Designing a minibinder against a bacterial DUF5652 protein

Our target is a bacterial DUF5652 domain-containing protein, and the sequence here may be just one domain of it. The site is a helical surface where glycines and other small residues lie among larger hydrophobic side chains and a few glutamates.

The target sequence is: MNEQYEKWSEMAPLGLTFIGLGVSLVGEAIIRKGHGKPFWKWFFLGTLALVVLNSGMSIFGDAVKARALYEMSLKKGE

The starting minibinder is: SIKKTIITLIKIVVKHQLTNVNKLIKFADEIDDDEDKDVANYLISIDKVNISLLKKFAKELKKEVEEEEAANN

The predicted pose of the binder on its target:
Amino acid sequence: MNEQYEKWSEMAPLGLTFIGLGVSLVGEAIIRKGHGKPFWKWFFLGTLALVVLNSGMSIFGDAVKARALYEMSLKKGE
Amino acid sequence: SIKKTIITLIKIVVKHQLTNVNKLIKFADEIDDDEDKDVANYLISIDKVNISLLKKFAKELKKEVEEEEAANN
């Protein structure tokens, strides 16, 4: 198994997991704001959600890079 | 193993996402403002797509783990 392919196969779902969690936490923060919760209960949740989302996007981006490098190595090794 | 850990994490997060999607659907029905309603519906759509992709990856990872455990060395 190529090192770049293994990185893709683990990091892509990990990154997508963080992205999904981040999006769901943004949704939760919006609901808390809409239900009149105190400022700090939705603001800090929203801030955390954006950190998680950004981390997930970074991890997924690295996974996509690894996949592209793997595919390029297959073409050169033909 | 790392793959088993990722599978477990996917299951936990997908459960949370499904609960959140249902909450967002009900909340979006209550929103009067068109722009706020559009944002809520956009988040619902993103979550649904993300859940589908996560389930696909979890299925593939589980298959890989089962093949590795079944293999004789």

The binder lays two helices against this surface. Every structure and outcome here comes from computational prediction, and none from a binding experiment. Each variant is built on the best design so far, the baseline, and compared with it. Edits are always to the binder.

We begin with H16Y, in the first helix, where the histidine only grazes target L21, S24 and L25. The variant scores above the baseline, and we keep the edit. Tyrosine rests properly against those same residues, so its larger ring probably fills space that histidine leaves open.

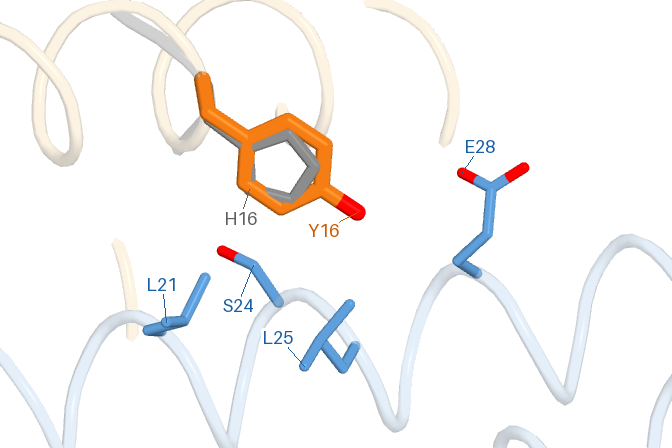
H16Y beside target L21, S24, L25 and E28, with the old side chain in gray, the new one in orange and target residues in blue. Here and below, any dashes link polar atoms that lie close in one sampled model; the discussion ignores those that don't recur across predictions.

One turn along the helix is N20M. The asparagine lies against target S24 and hydrogen bonds to its backbone. This variant is far superior by the score and becomes the baseline. Methionine gives up the hydrogen bond but stretches across target S24 and E28, while binder L43 comes into contact with target V23. A longer, nonpolar side chain seems to seat the helices better here.

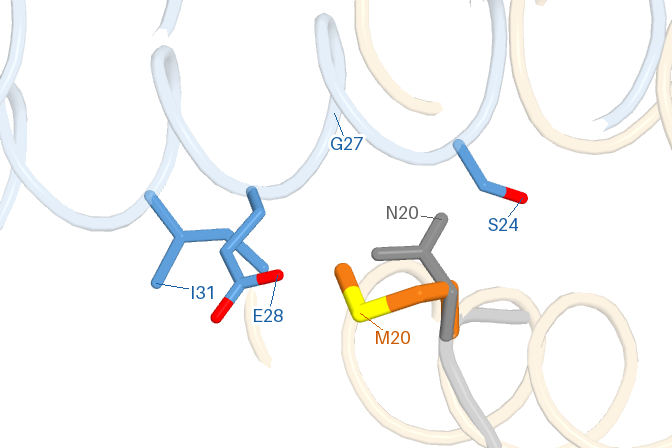
N20M with target S24, G27, E28 and I31.

Now take Y16H together with L54Q. In the baseline, Y16 covers target L21, S24 and L25 and also hydrogen bonds to E28, while L54, in the second helix, sits on target L16 and T17. The pair scores far below the baseline. Histidine again makes only glancing contact, whereas glutamine keeps the leucine's partners and adds a hydrogen bond to target T17. Undoing the earlier tyrosine gain likely accounts for some of the drop, but we cannot separate out the glutamine's share.

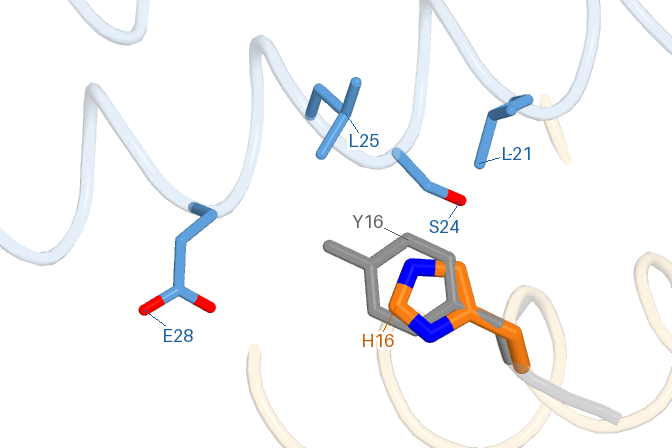
Y16H with target L21, S24, L25 and E28.

Next come Y42L and E60Q, both in the second helix, where neither original residue has a consistent contact with the target. The variant is superior by the score, and both edits carry forward. L42 still has no regular partner, and Q60 just brushes target Y5. Elsewhere, binder E64 now leans on and hydrogen bonds to that tyrosine, and binder I2 meets target E10. Removing a negative charge near an acidic part of the target may help, but the edited residues' own contacts explain little, and neither edit can claim the gain alone.

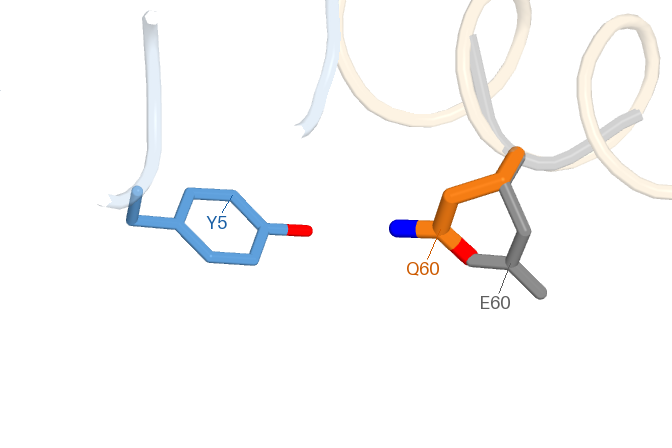
E60Q with target Y5.

Y16F removes the hydroxyl from the ring that covers target L21, S24 and L25 and hydrogen bonds to E28. The variant scores about level with the baseline, so tyrosine stays. Phenylalanine keeps the packing without the hydrogen bond, and binder K23 forms a salt bridge with target E28. This suggests that the ring matters more than its hydroxyl.

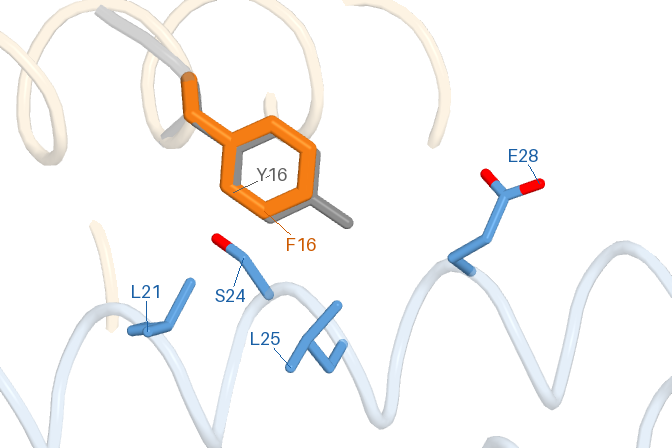
Y16F with target L21, S24, L25 and E28.

L53V shortens a second-helix leucine that only skims target L16. By the score, the result is essentially a tie, and the baseline stands. Valine skims the same residue, so this position probably contributes little with either side chain.

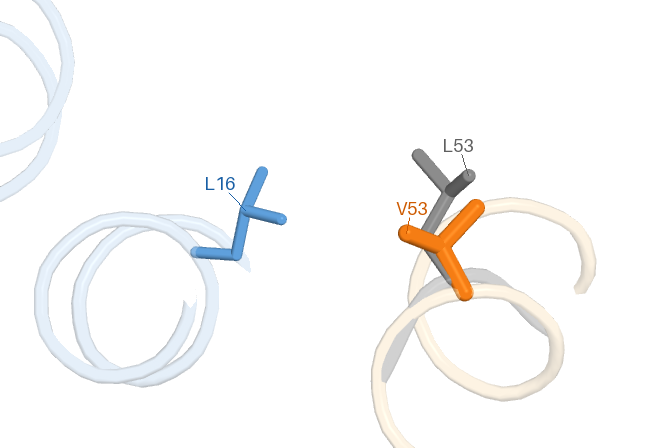
L53V with target L16.

With E64Q, we neutralize a glutamate that hydrogen bonds to target Y5 and S9 and rests on Y5, but also lies near the negative charge of target E6. The variant scores about the same and is not kept. Glutamine retains only the bond to target S9, and binder I2 loses touch with target E10. Relief from repulsion may be offsetting the lost contacts.

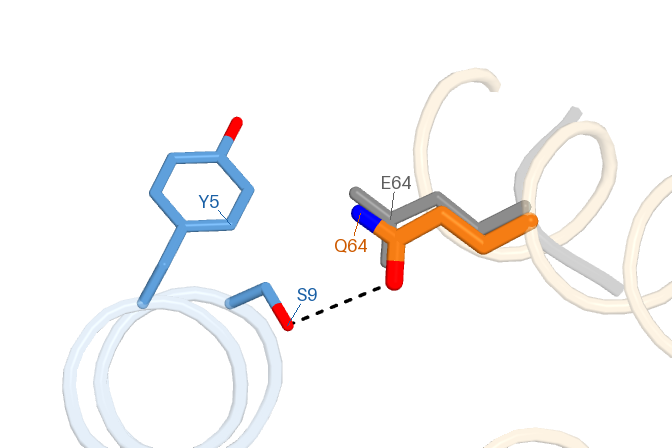
E64Q with target Y5 and S9.

Back in the first helix, we combine I2L and V13Q. I2 touches target E10, and V13 lies against target T17 and L21. The variant is inferior by the score. Both new residues keep those partners, but binder Y16 loses its contact with target L25 and its hydrogen bond to target E28. A longer, polar side chain beside target L21 may disturb the neighboring ring, although I2L could also contribute.

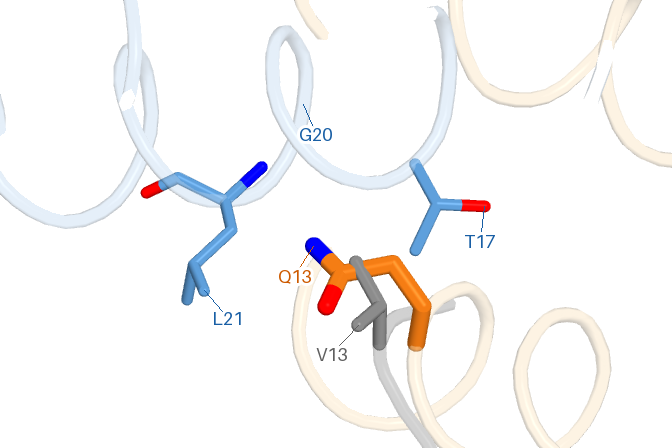
V13Q with target T17, G20 and L21.

E68D shortens a glutamate near the binder's C-terminus that sits close to the like-charged target E6. The score is practically unchanged, and we stay with the baseline. Aspartate makes no lasting contact with the target, which suggests that the original repulsion costs little.

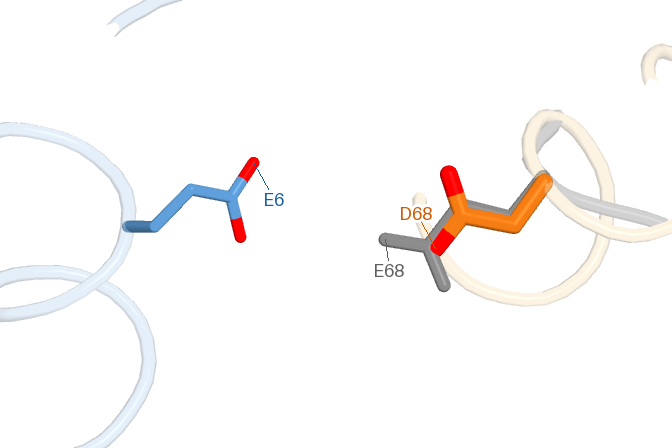
E68D with target E6.

Consider L24V with F57L, one edit in each helix. L24 lies over target G27 and I31, and F57 nestles among target W8, A12, P13 and L16. This variant is far inferior by the score. Valine no longer reaches target I31, and leucine loses target W8 and L16. The smaller side chains probably leave hydrophobic surface uncovered toward both ends of the site, though we cannot say which loss matters more.

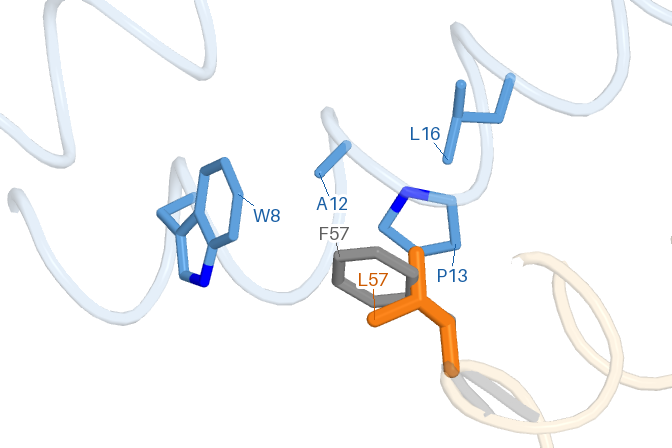
F57L with target W8, A12, P13 and L16.

M20F puts an aromatic ring in place of the methionine that spans target S24 and E28. It scores below the baseline. Phenylalanine actually touches more of the target, adding G27 and I31. But binder L24 loses target G27, and binder Y16 loses target L25 and the hydrogen bond to E28. The rigid ring appears to crowd its neighbors where flexible methionine fits between them, so a residue's own contacts can be a poor guide to the whole interface.

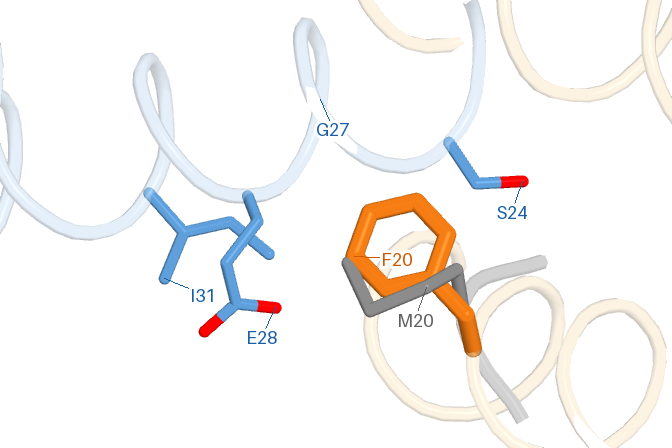
M20F with target S24, G27, E28 and I31.

I6V trims a first-helix isoleucine that contacts target E10 and P13. The variant scores on a par with the baseline, which we retain. Valine stays on target P13 and exchanges E10 for L14, apparently an even trade.

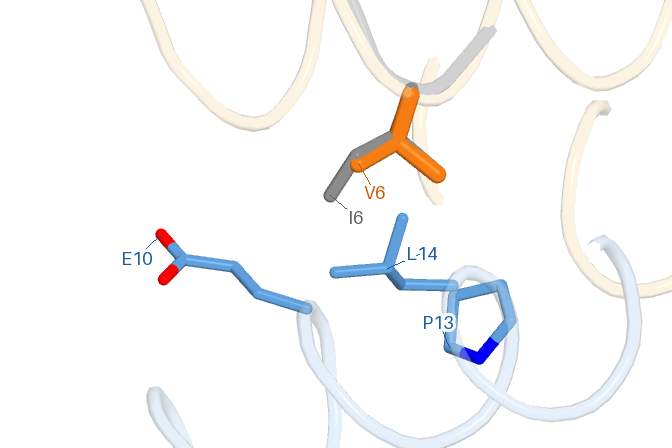
I6V with target E10, P13 and L14.

K3A and D47V together replace two charged residues. K3 forms a salt bridge with target E6 and lies along E10, while D47 hydrogen bonds to target S24. The variant scores far below the baseline. The prediction cannot place this binder reliably on the target, so there are no new contacts to read. Losing the salt bridge, the hydrogen bond or both may be responsible.

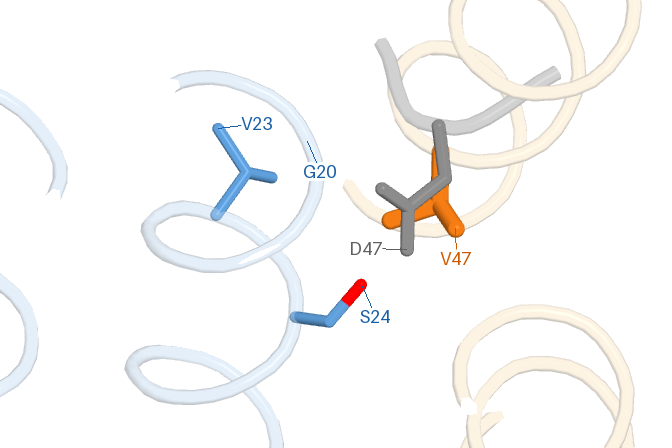
D47V with target G20, V23 and S24.

We turn to Q17R with F57I. Q17 lies over target G20, and F57 occupies the patch formed by target W8, A12, P13 and L16. The combination is far inferior by the score. Again no trustworthy arrangement of the complex emerges, so contacts cannot tell us why. Arginine may be hard to accommodate over the glycine, and isoleucine may cover too little of the patch, as leucine seems to.

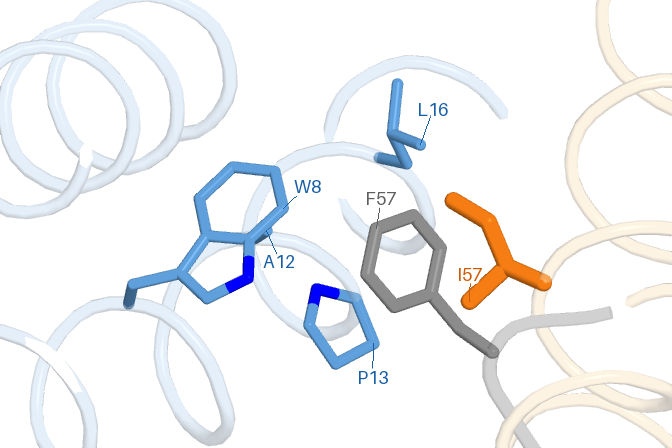
F57I with target W8, A12, P13 and L16.

D47E lengthens the acidic side chain that hydrogen bonds to target S24. It scores about even with the baseline and is not carried forward. Glutamate keeps that bond, adds one to the serine's backbone and touches target V23. Either length seems able to serve the serine, and the added contacts bring no evident benefit.

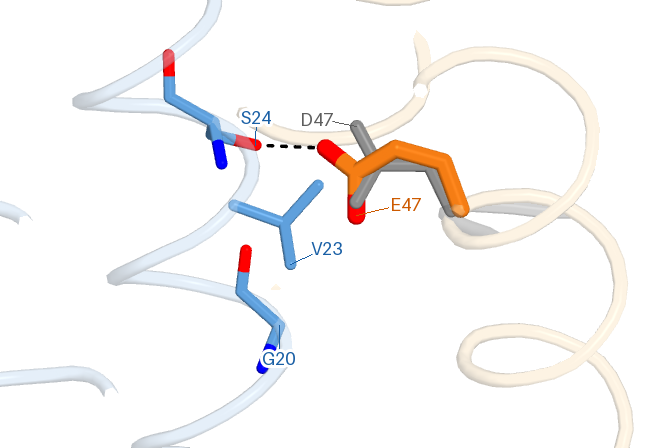
D47E with target G20, V23 and S24.

Now I10V accompanies E64Q. I10 makes only slight contact with target P13 and T17, and E64 hydrogen bonds to target Y5 and S9, near E6. The score hardly moves, and the baseline stays. V10 grazes target T17, while Q64 only brushes target M1, Y5 and S9. As with E64Q alone, the hydrogen bonds at this edge look dispensable, at least when the charge goes with them.

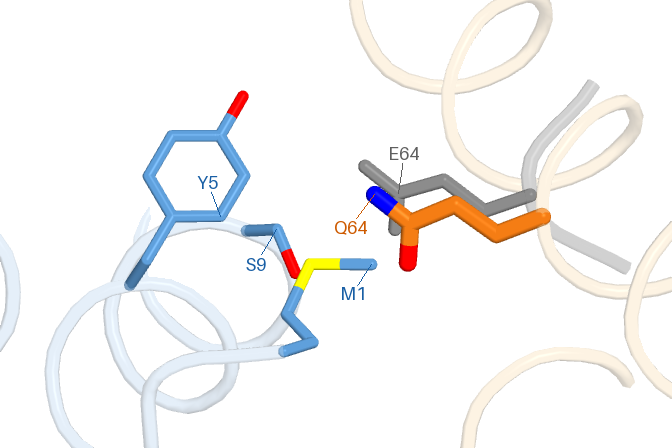
E64Q with target M1, Y5 and S9.

L43V and L54N change two leucines in the second helix. L43 rests on target V23 and V26, and L54 on target P13, L16 and T17. The variant scores below the baseline. Valine exchanges target V26 for G27, and asparagine loses target P13 while hydrogen bonding to T17. A salt bridge also appears between binder D36 and target K33. The new polar contacts apparently do not repay the lost leucine packing, though the two edits are not tested apart.

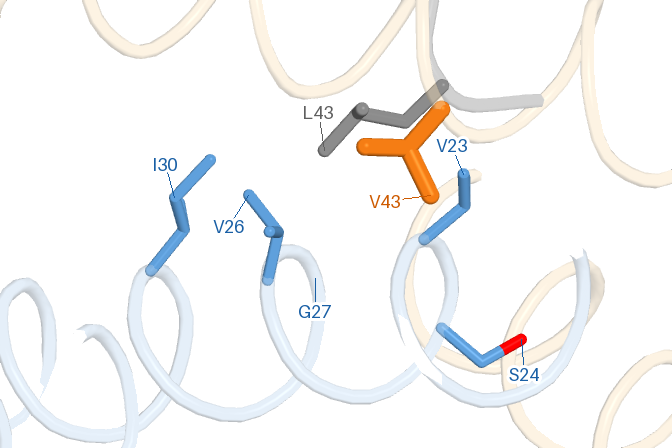
L43V with target V23, S24, V26, G27 and I30.

Q17N is paired with L54Q, changing the glutamine over target G20 and the leucine on target P13, L16 and T17. The result is inferior by the score. N17 stays on target G20 and hydrogen bonds to its backbone and to S24, while Q54 bonds to target T17 but loses P13. Burying a polar group means stripping away its water, and these bonds may not cover that cost. Every variant with a polar residue at binder position 54 has fallen below its baseline, but each also carries another edit.

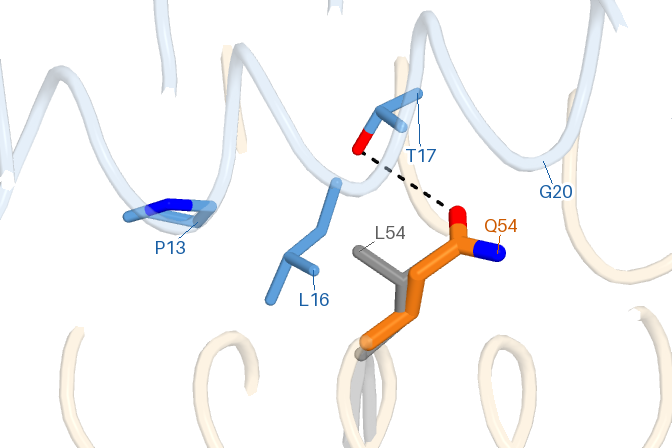
L54Q with target P13, L16, T17 and G20.

Now take M20N with D47Q. M20 spans target S24 and E28, and D47 hydrogen bonds to that same serine. The variant scores far below the baseline. N20 returns to its backbone bond with target S24 and no longer reaches E28, while Q47 bonds to target S24 and the G20 backbone and touches G20 and V23. Binder Y16 loses its bond to target E28, and binder L43 loses target V23. Since N20M alone gives a large gain, its reversal is the likeliest cause, and the effect of D47Q remains uncertain.

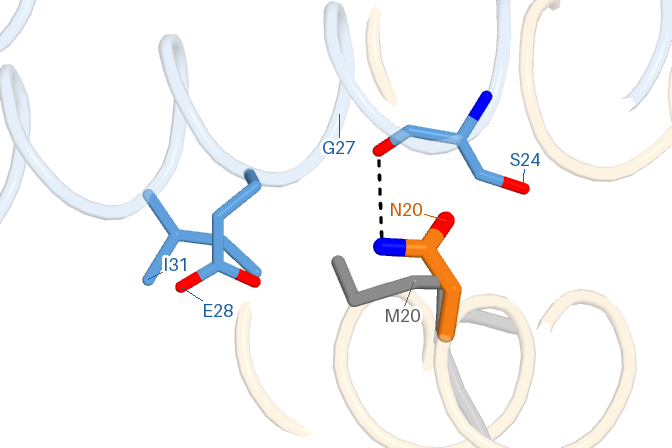
M20N with target S24, G27, E28 and I31.

The best design in the series therefore carries H16Y, N20M, Y42L and E60Q. It scores far above the start, and its interface is predicted with confidence.

Its sequence is: SIKKTIITLIKIVVKYQLTMVNKLIKFADEIDDDEDKDVANLLISIDKVNISLLKKFAKQLKKEVEEEEAANN

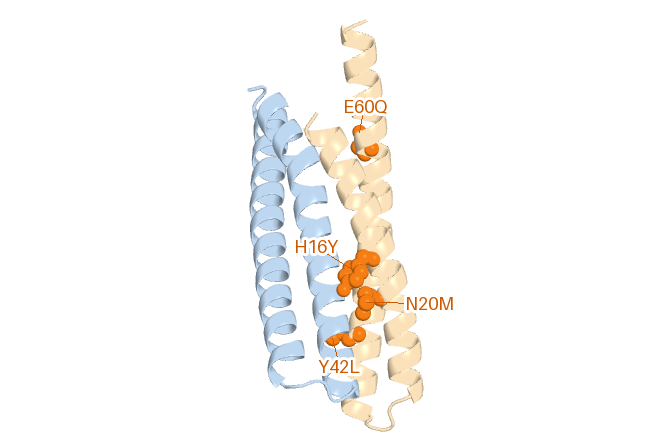
The whole final complex, with the target in pale blue, the binder in pale orange and the side chains that differ from the start as orange spheres.

So what does this target want from a binder? The predictions favor close, largely nonpolar packing along its helical face. The clearest evidence is at binder position 20, where flexible methionine across target S24 and E28 is preferred to both short, polar asparagine and bulky phenylalanine. At binder position 16, they favor tyrosine or phenylalanine over histidine for covering target L21, S24 and L25.

Paired edits suggest, less directly, keeping the aromatic binder F57 against target W8, A12, P13 and L16, along with leucines at binder positions 24, 43 and 54, valine at 13 and glutamine at 17. They also support keeping binder K3 opposite target E6, and a hydrogen bond partner for target S24 at binder position 47, where aspartate and glutamate do about equally well. Binder L42 and Q60 are favored as a pair, while positions 6, 10, 53, 64 and 68 tolerate the conservative edits tried. For better predicted binding, avoid shrinking the main hydrophobic side chains, crowding position 20, or giving up packing in exchange for extra hydrogen bonds.